# Editing a nanobody against a DUF1797 family protein

Target, a DUF1797 family protein from Bacillaceae (the sequence may be one domain of it): MDLEELKKYLEIGHDIEFKFNNEKYSITPTGTGFCLTKFYNLDHQEYEHFDEFINKVTLNKYKLKDILDQINEIFIY

Starting binder, a nanobody numbered sequentially along its chain: QVQLQESGGGLVQAGGSLRLSCAASGNISSISIMGWYRQAPGKEREFVAAILRSGSAFYADSVKGRFTISRDNAKNTVYLQMNSLKPEDTAVYYCASPNFEYWGQGTQVTVSS

Modelled complex:
């Protein structure tokens, strides 16, 4: 997954599910922004704009934009 | 401060349906996401479904197409509609807020074959 693919799916309104470091996550576009949720405990991060979202959202201590090539088991809904 | 109480569990035959309710004593409209989890005896707690304040929802693979989560902020209640139930769905079901800051005592669901 690269950044352009991610942006395209989310702007169309798709939900994305994936794994990183054996943990499952969802990215969900909303009417007010984009959010990342960790399935295990509902840890939840939301940002209003895509650029803010991609630059600030973290999985554990990693920024999403830095680990896009390391996510796996990707499902687009 | 929010207190959560689950209800609606029971005994049902495989293929049947149940609707779970999660009643909150406080206002949940500001809580960004609510979820359902379940735990069978001797197993770890697992994610079932979650719903955002916006109404968007997502599900564990094992329940997709069979379960529907919904949220009524005016009634301070979260629901889980469970259709096409399987014996593997047998567990205590809990509703929870992020990081389990608030969660209930659970409601037992038993699906007989």

Every structure and every outcome below is computed; nobody has measured any of them at the bench.

## S32P

Problem: Position 32 lies in CDR1. What happens when its small, polar serine becomes proline, which is rigid and has no hydroxyl?

Solution: S32P is predicted to be strongly deleterious, so the starting design remains the running best. In that design, Ser32 rests against the target's His44. With proline, the model can't settle on a binding position, so no replacement contact can be read. Proline's stiffness may be what CDR1 tolerates poorly, though that is an inference.

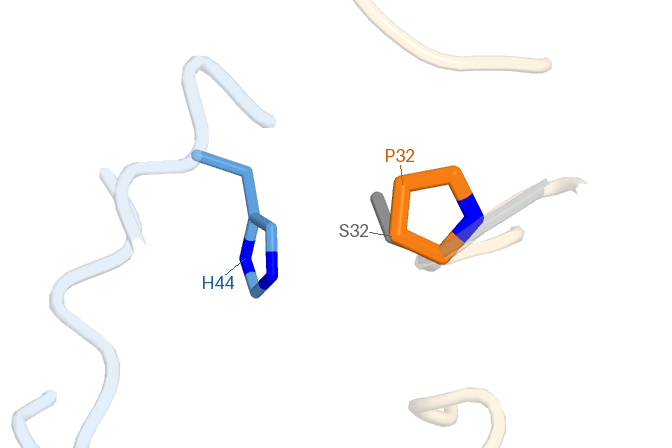
The S32P edit laid onto the earlier design's pose, with the old serine in gray, the new proline in orange and the target's His44 in blue. Each close-up shows one of several predicted models, with close polar atoms joined by dashes; some don't hold up in repeat predictions, and the text doesn't count them.

## S32N + F58W + F100L

Problem: Three loops change together: serine to asparagine in CDR1, phenylalanine to the larger tryptophan in CDR2, and phenylalanine to leucine in CDR3. Does the set help?

Solution: The trio is expected to be a much weaker binder, and the running best is unchanged. Before the edits, Ser32 touches His44, Phe58 packs against Ser26, Thr37 and Phe39 of the target, and Phe100 sits on Asn41. Afterward the binder has no dependable placement. Because the three edits arrive together, this round can't say which of them does the damage.

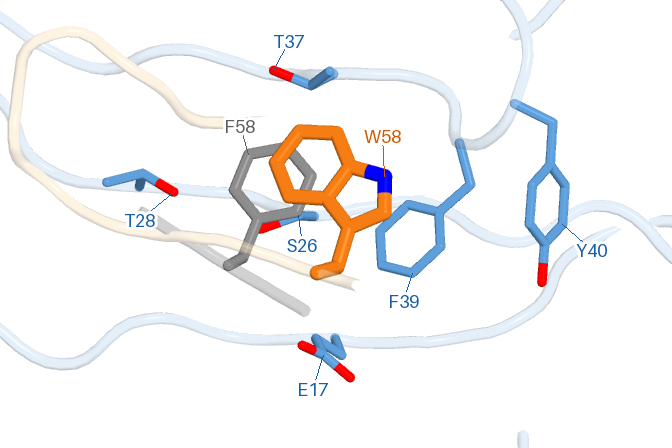
The F58W edit beside target residues Glu17, Ser26, Thr28, Thr37, Phe39 and Tyr40.

## F58Y

Problem: Tyrosine is phenylalanine plus a hydroxyl group. Can position 58 in CDR2 accept that one polar addition?

Solution: Predicted binding is far weaker, and the starting design still leads. Phe58 lies over the target's Ser26, Thr37 and Phe39, but the tyrosine version gives no trustworthy pose, so the fate of those contacts is unknown. A likely reason is that this spot has little room for extra size or polarity.

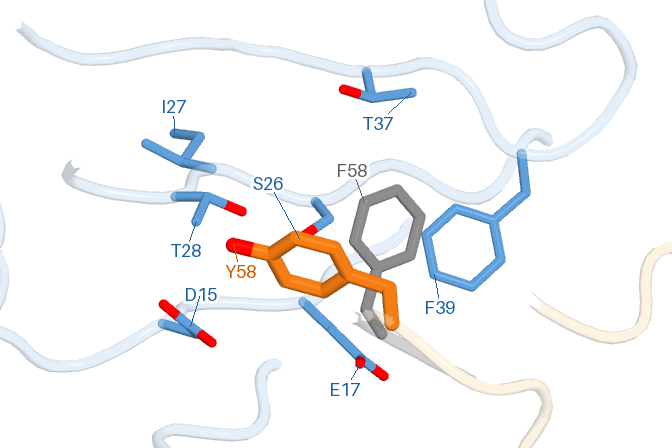
The F58Y edit laid onto the earlier design's pose, near target residues Asp15, Glu17, Ser26, Ile27, Thr28, Thr37 and Phe39.

## F58L

Problem: Now position 58 goes the other way, from an aromatic ring to leucine, which is smaller but still nonpolar. Is the ring needed?

Solution: F58L is predicted to be helpful, and it becomes the running best. Leu58 keeps all three of the phenylalanine's neighbors: Ser26, Thr37 and Phe39. Elsewhere in CDR2, the binder's Ser54 now packs on Thr30. The results at this position suggest that a compact, nonpolar side chain fits here and that aromaticity isn't required.

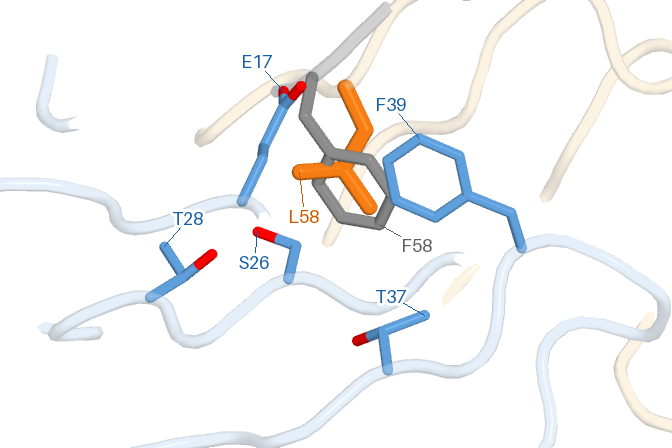
The F58L edit with target residues Glu17, Ser26, Thr28, Thr37 and Phe39.

## S56N

Problem: Position 56 is also in CDR2. What does a longer polar side chain, asparagine, do in place of serine?

Solution: The S56N design is expected to be a stronger binder, and it is carried forward. Ser56 had only marginal contact with the target's Thr28 and Pro29, whereas Asn56 packs properly against Thr28. The binder's Lys64 also no longer sits near the target's Lys24, a pairing of like charges. Asparagine's greater reach probably explains the firmer contact.

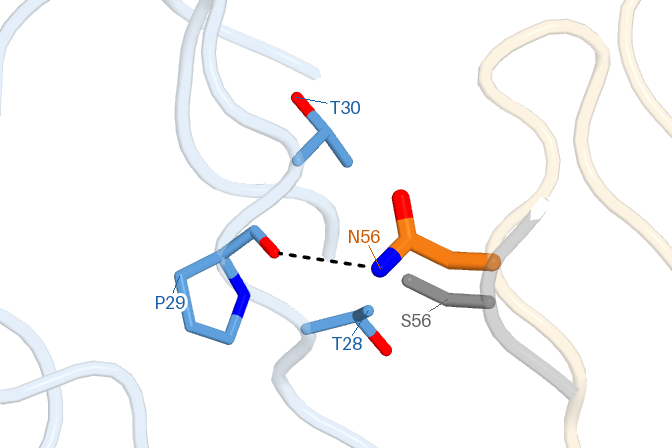
The S56N edit with target residues Thr28, Pro29 and Thr30.

## L52F

Problem: Leucine 52, another CDR2 residue, becomes phenylalanine. Does a larger nonpolar side chain improve on it?

Solution: On its own, L52F is predicted to be very harmful, and the running best stays put. Leu52 packs on the target's Cys35 in that design. The phenylalanine version yields no reliable complex, so the contacts offer no explanation. Extra bulk is one possible cause, at least with these surroundings.

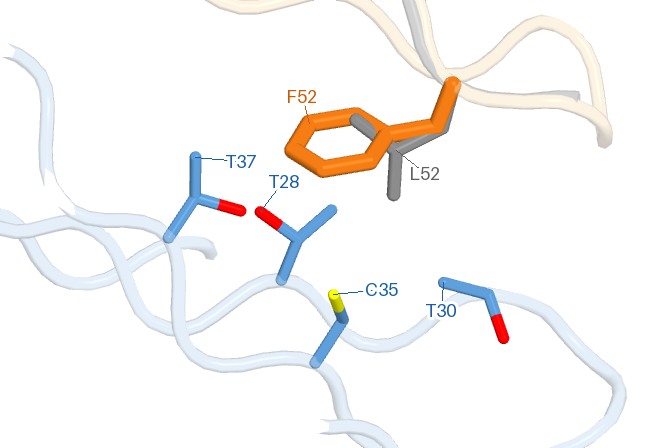
The L52F edit laid onto the earlier design's pose, near target residues Thr28, Thr30, Cys35 and Thr37.

## M34Y

Problem: Methionine 34 sits in CDR1. Can it be exchanged for tyrosine, which is bulkier and aromatic?

Solution: Predicted binding is much weaker, and the edit is dropped. Residue 34 itself hardly changes, grazing Leu42 before and after, but its surroundings rearrange. Ser32 loses His44, while Tyr37 loses both its packing on Tyr40 and its hydrogen bond to the backbone of Phe39. In exchange, Ala50 packs on Leu42 and Asn99 hydrogen-bonds to Asp43, but Lys64 returns to the neighborhood of the target's Lys24. The added bulk may be disturbing the residues around it.

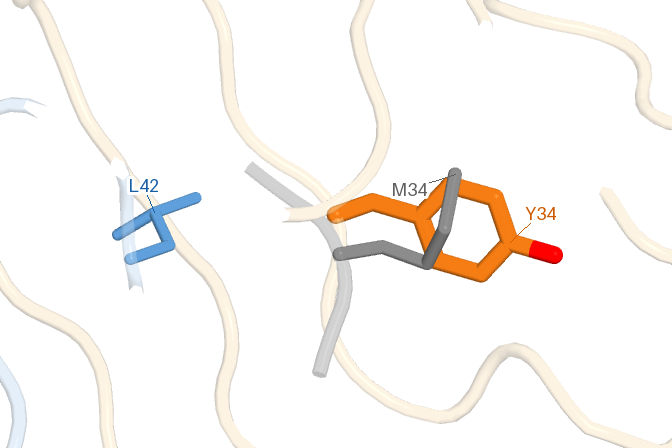
The M34Y edit with the target's Leu42.

## S97T

Problem: Serine 97, in CDR3, gains a single methyl group by becoming threonine. Does so small a change register?

Solution: S97T is predicted to be neutral, so the running best is kept. Ser97 lies at the fringe of the interface, lightly touching Asn41 and Leu42; Thr97 keeps only the light touch on Leu42. With so little contact at stake, a flat result is unsurprising.

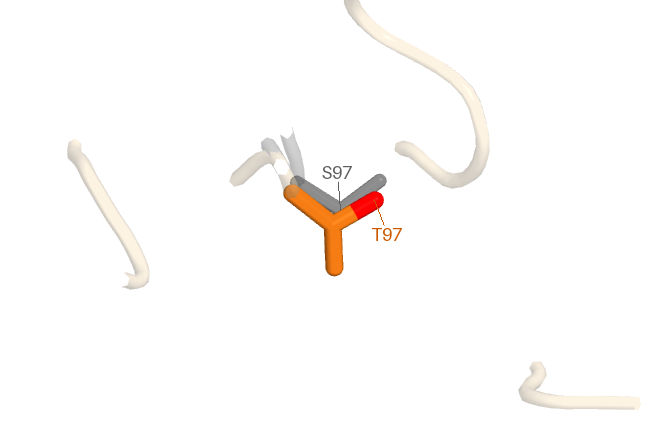
The S97T edit, with no target residue close enough to be drawn.

## S54G

Problem: Changing serine 54 in CDR2 to glycine removes its side chain altogether. Was that side chain contributing?

Solution: The glycine version is expected to be a weaker binder, and it is not adopted. Ser54 packs on the target's Thr30, and Gly54 makes no lasting contact with the target. Losing even this small side chain plausibly accounts for the drop.

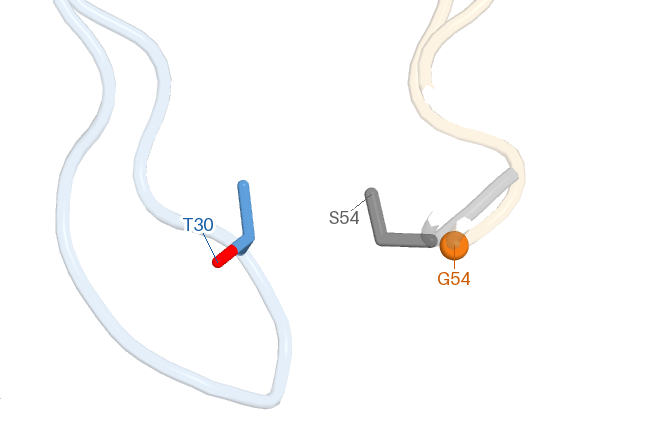
The S54G edit with the target's Thr30.

## S32K + L52F + S54E

Problem: Three edits again come as a set: a positive charge at 32 in CDR1, phenylalanine at 52 and a negative charge at 54, both in CDR2. How does the combination fare?

Solution: The combination is predicted to be beneficial and becomes the running best. Lys32 keeps its packing on His44, gives up serine's hydrogen bond there, and forms a salt bridge with the target's Glu46. Phe52 reaches Thr28 and Thr30 as well as Cys35. Glu54 stays on Thr30 and adds a hydrogen bond to Thr32, although it sits near the like-charged Glu46. Asn99 also gains a hydrogen bond to Asp43. Opposite charges offer a sensible reason for Lys32's new contact, but the gain belongs to the set. L52F failed alone in an earlier round, so its value seems to depend on its surroundings.

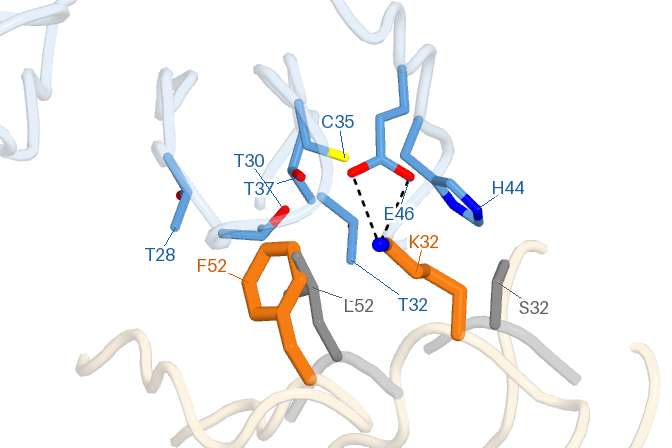
The L52F and S32K edits with target residues Thr28, Thr30, Thr32, Cys35, Thr37, His44 and Glu46.

## I33A + G35Q + N99I

Problem: Here CDR1 loses bulk at 33 and gains a long polar side chain at 35, while CDR3 trades polar asparagine 99 for nonpolar isoleucine. Can the interface absorb all three?

Solution: Predicted binding is far weaker, and the running best holds. There, Ile33 packs on Thr37, Leu42 and His44, Gly35 is only just within reach of Leu42, and Asn99 hydrogen-bonds to Asn41 and Asp43. The edited binder can't be placed with confidence. Important contacts are put at risk at 33 and 99, but the round doesn't separate the three effects.

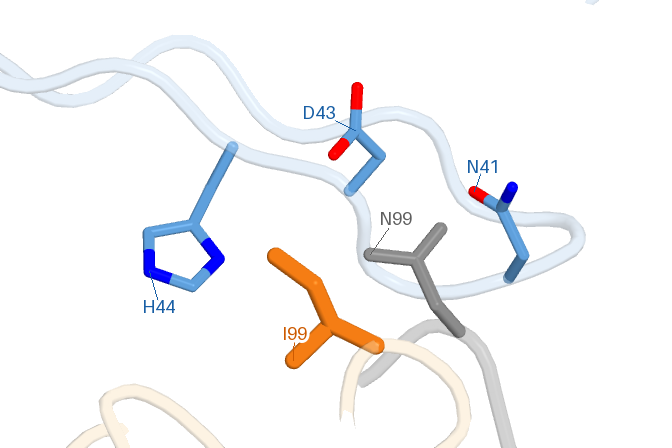
The N99I edit laid onto the earlier design's pose, near target residues Asn41, Asp43 and His44.

## E54D

Problem: Aspartate carries the same negative charge as glutamate on a shorter side chain. Is charge alone enough at position 54?

Solution: E54D is predicted to be severely deleterious, so Glu54 stays. The whole binder shifts on the target. Glu54's packing on Thr30 and hydrogen bond to Thr32 disappear, leaving Asp54 with a faint contact to Tyr77. Lys32 and Ile33 both come away from His44, and Asn99 loses its hydrogen bond to Asp43. Since the charge is unchanged, the shorter reach is the likelier culprit.

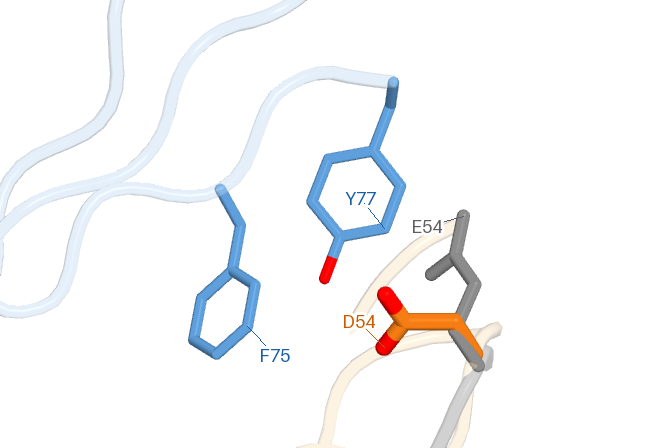
The E54D edit, with the old binder laid onto the new pose, near target residues Phe75 and Tyr77.

## F100M

Problem: Phenylalanine 100 is in CDR3. Can flexible, nonaromatic methionine stand in for it?

Solution: F100M is predicted to be harmless but no improvement, and the running best is retained. Phe100 packs on the target's Asn41, while Met100 holds no stable contact. That the contact can vanish without a penalty suggests it contributes little.

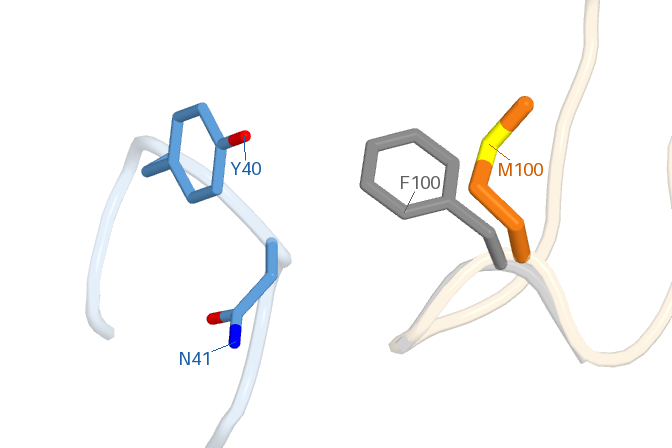
The F100M edit with target residues Tyr40 and Asn41.

## P98L

Problem: Also in CDR3, proline 98 becomes leucine, which is nonpolar too but far more flexible. Does the proline matter?

Solution: The leucine version is expected to be a much weaker binder, and it is set aside. Pro98 packs on Leu42 and His44 of the target. With Leu98 the model finds no pose worth trusting. Both side chains are nonpolar, so proline's rigidity may be what counts, although the contacts can't confirm it.

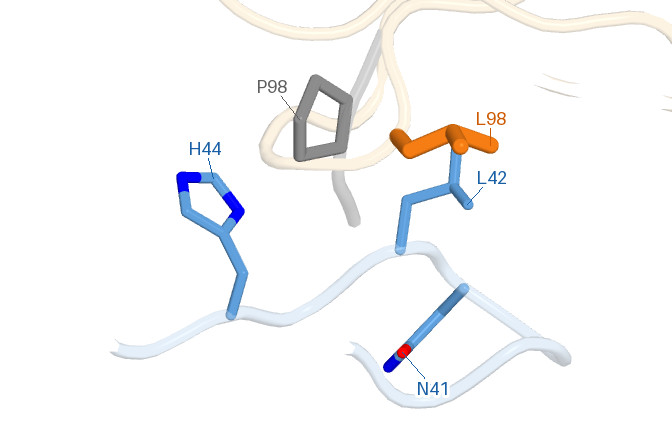
The P98L edit laid onto the earlier design's pose, near target residues Asn41, Leu42 and His44.

## N56S

Problem: This edit returns position 56 to its original serine, now in a changed CDR2. Is asparagine still earning its place?

Solution: N56S is predicted to be highly harmful, and Asn56 remains. In the running best it packs on Thr28 and Thr30 and hydrogen-bonds to the backbone of Pro29. The serine version has no credible pose. Serine's shorter side chain probably can't cover the same ground, which agrees with the earlier gain from S56N.

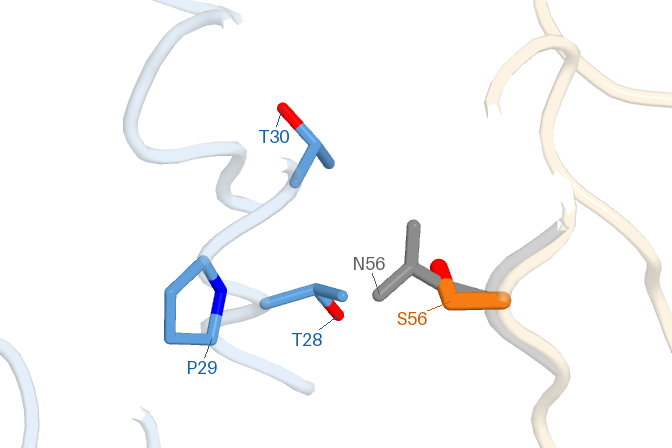
The N56S edit laid onto the earlier design's pose, near target residues Thr28, Pro29 and Thr30.

## N99R

Problem: Asparagine 99 in CDR3 becomes arginine, longer and positively charged. Does a positive charge pay off here?

Solution: Predicted binding is about the same, so the edit is not carried forward. Arg99 keeps the backbone-to-backbone hydrogen bond with the target's Asn41 and the packing on Asp43, but the other hydrogen bonds to those two residues are gone. The contacts that survive may be enough to hold binding level.

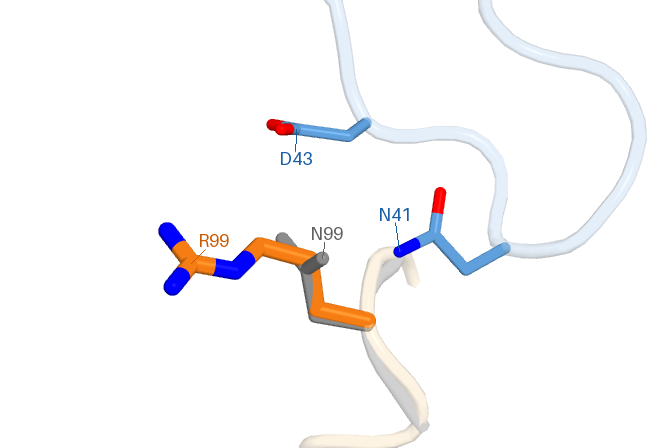
The N99R edit with target residues Asn41 and Asp43.

## F100L

Problem: Leucine at position 100 was seen earlier only alongside two other edits. What does it do alone?

Solution: F100L is predicted to be neutral, and the running best stands. Leu100 still packs on Asn41. Around it, Tyr37 gains hydrogen bonds to the backbone of Phe39, Asn41 and Leu42, while Ala50 loses Leu42 and Asn99 loses its hydrogen bonds to Asn41 and Asp43. These gains and losses may roughly cancel.

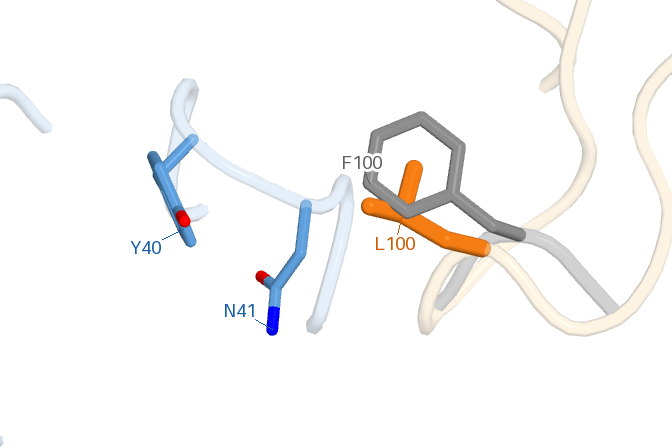
The F100L edit with target residues Tyr40 and Asn41.

## The overall best

The best design carries S32K + L52F + S54E + S56N + F58L and is predicted to bind far more strongly than the starting nanobody.

Final binder: QVQLQESGGGLVQAGGSLRLSCAASGNISSIKIMGWYRQAPGKEREFVAAIFREGNALYADSVKGRFTISRDNAKNTVYLQMNSLKPEDTAVYYCASPNFEYWGQGTQVTVSS

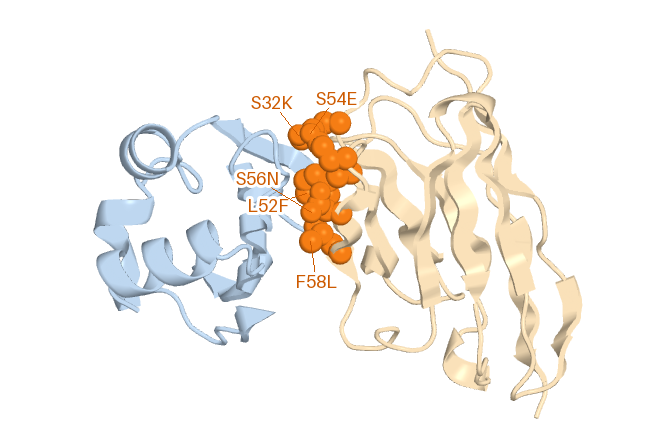
The whole final complex, with the target in pale blue, the binder in pale orange and the side chains that differ from the start as orange spheres.

## What this target wants from a binder

The predictions favor a CDR2 that does much of the work. Position 58 wants a compact, nonpolar side chain against Ser26, Thr37 and Phe39: leucine does better than phenylalanine, and adding a hydroxyl is costly. Position 56 wants asparagine, whose reach to the Thr28 to Thr30 stretch serine doesn't match. Position 54 needs a side chain that reaches Thr30. Glutamate serves well in the final setting, while glycine and the shorter aspartate both lose ground in the designs where they were tried.

Some lessons are less certain. Lysine at 32 can pair with Glu46, and phenylalanine at 52 can cover Thr28, Thr30 and Cys35, but both came in with glutamate 54, and phenylalanine 52 failed without its partners. They are best treated as a set. Proline at 32 is best avoided.

In CDR3, proline 98 is worth keeping against Leu42 and His44. Position 99 tolerates arginine as well as asparagine, and position 100 accepts phenylalanine, leucine or methionine, so neither offers an obvious gain among the edits tried. Methionine 34 should not give way to tyrosine.

Several other contacts persist in the final model: Ile33 on Thr37, Leu42 and His44, Tyr37 and Phe47 around Leu42, Asp61 with Lys24, and Lys64 with Glu17. None was tested alone, so keeping them is a cautious choice and not a demonstrated need.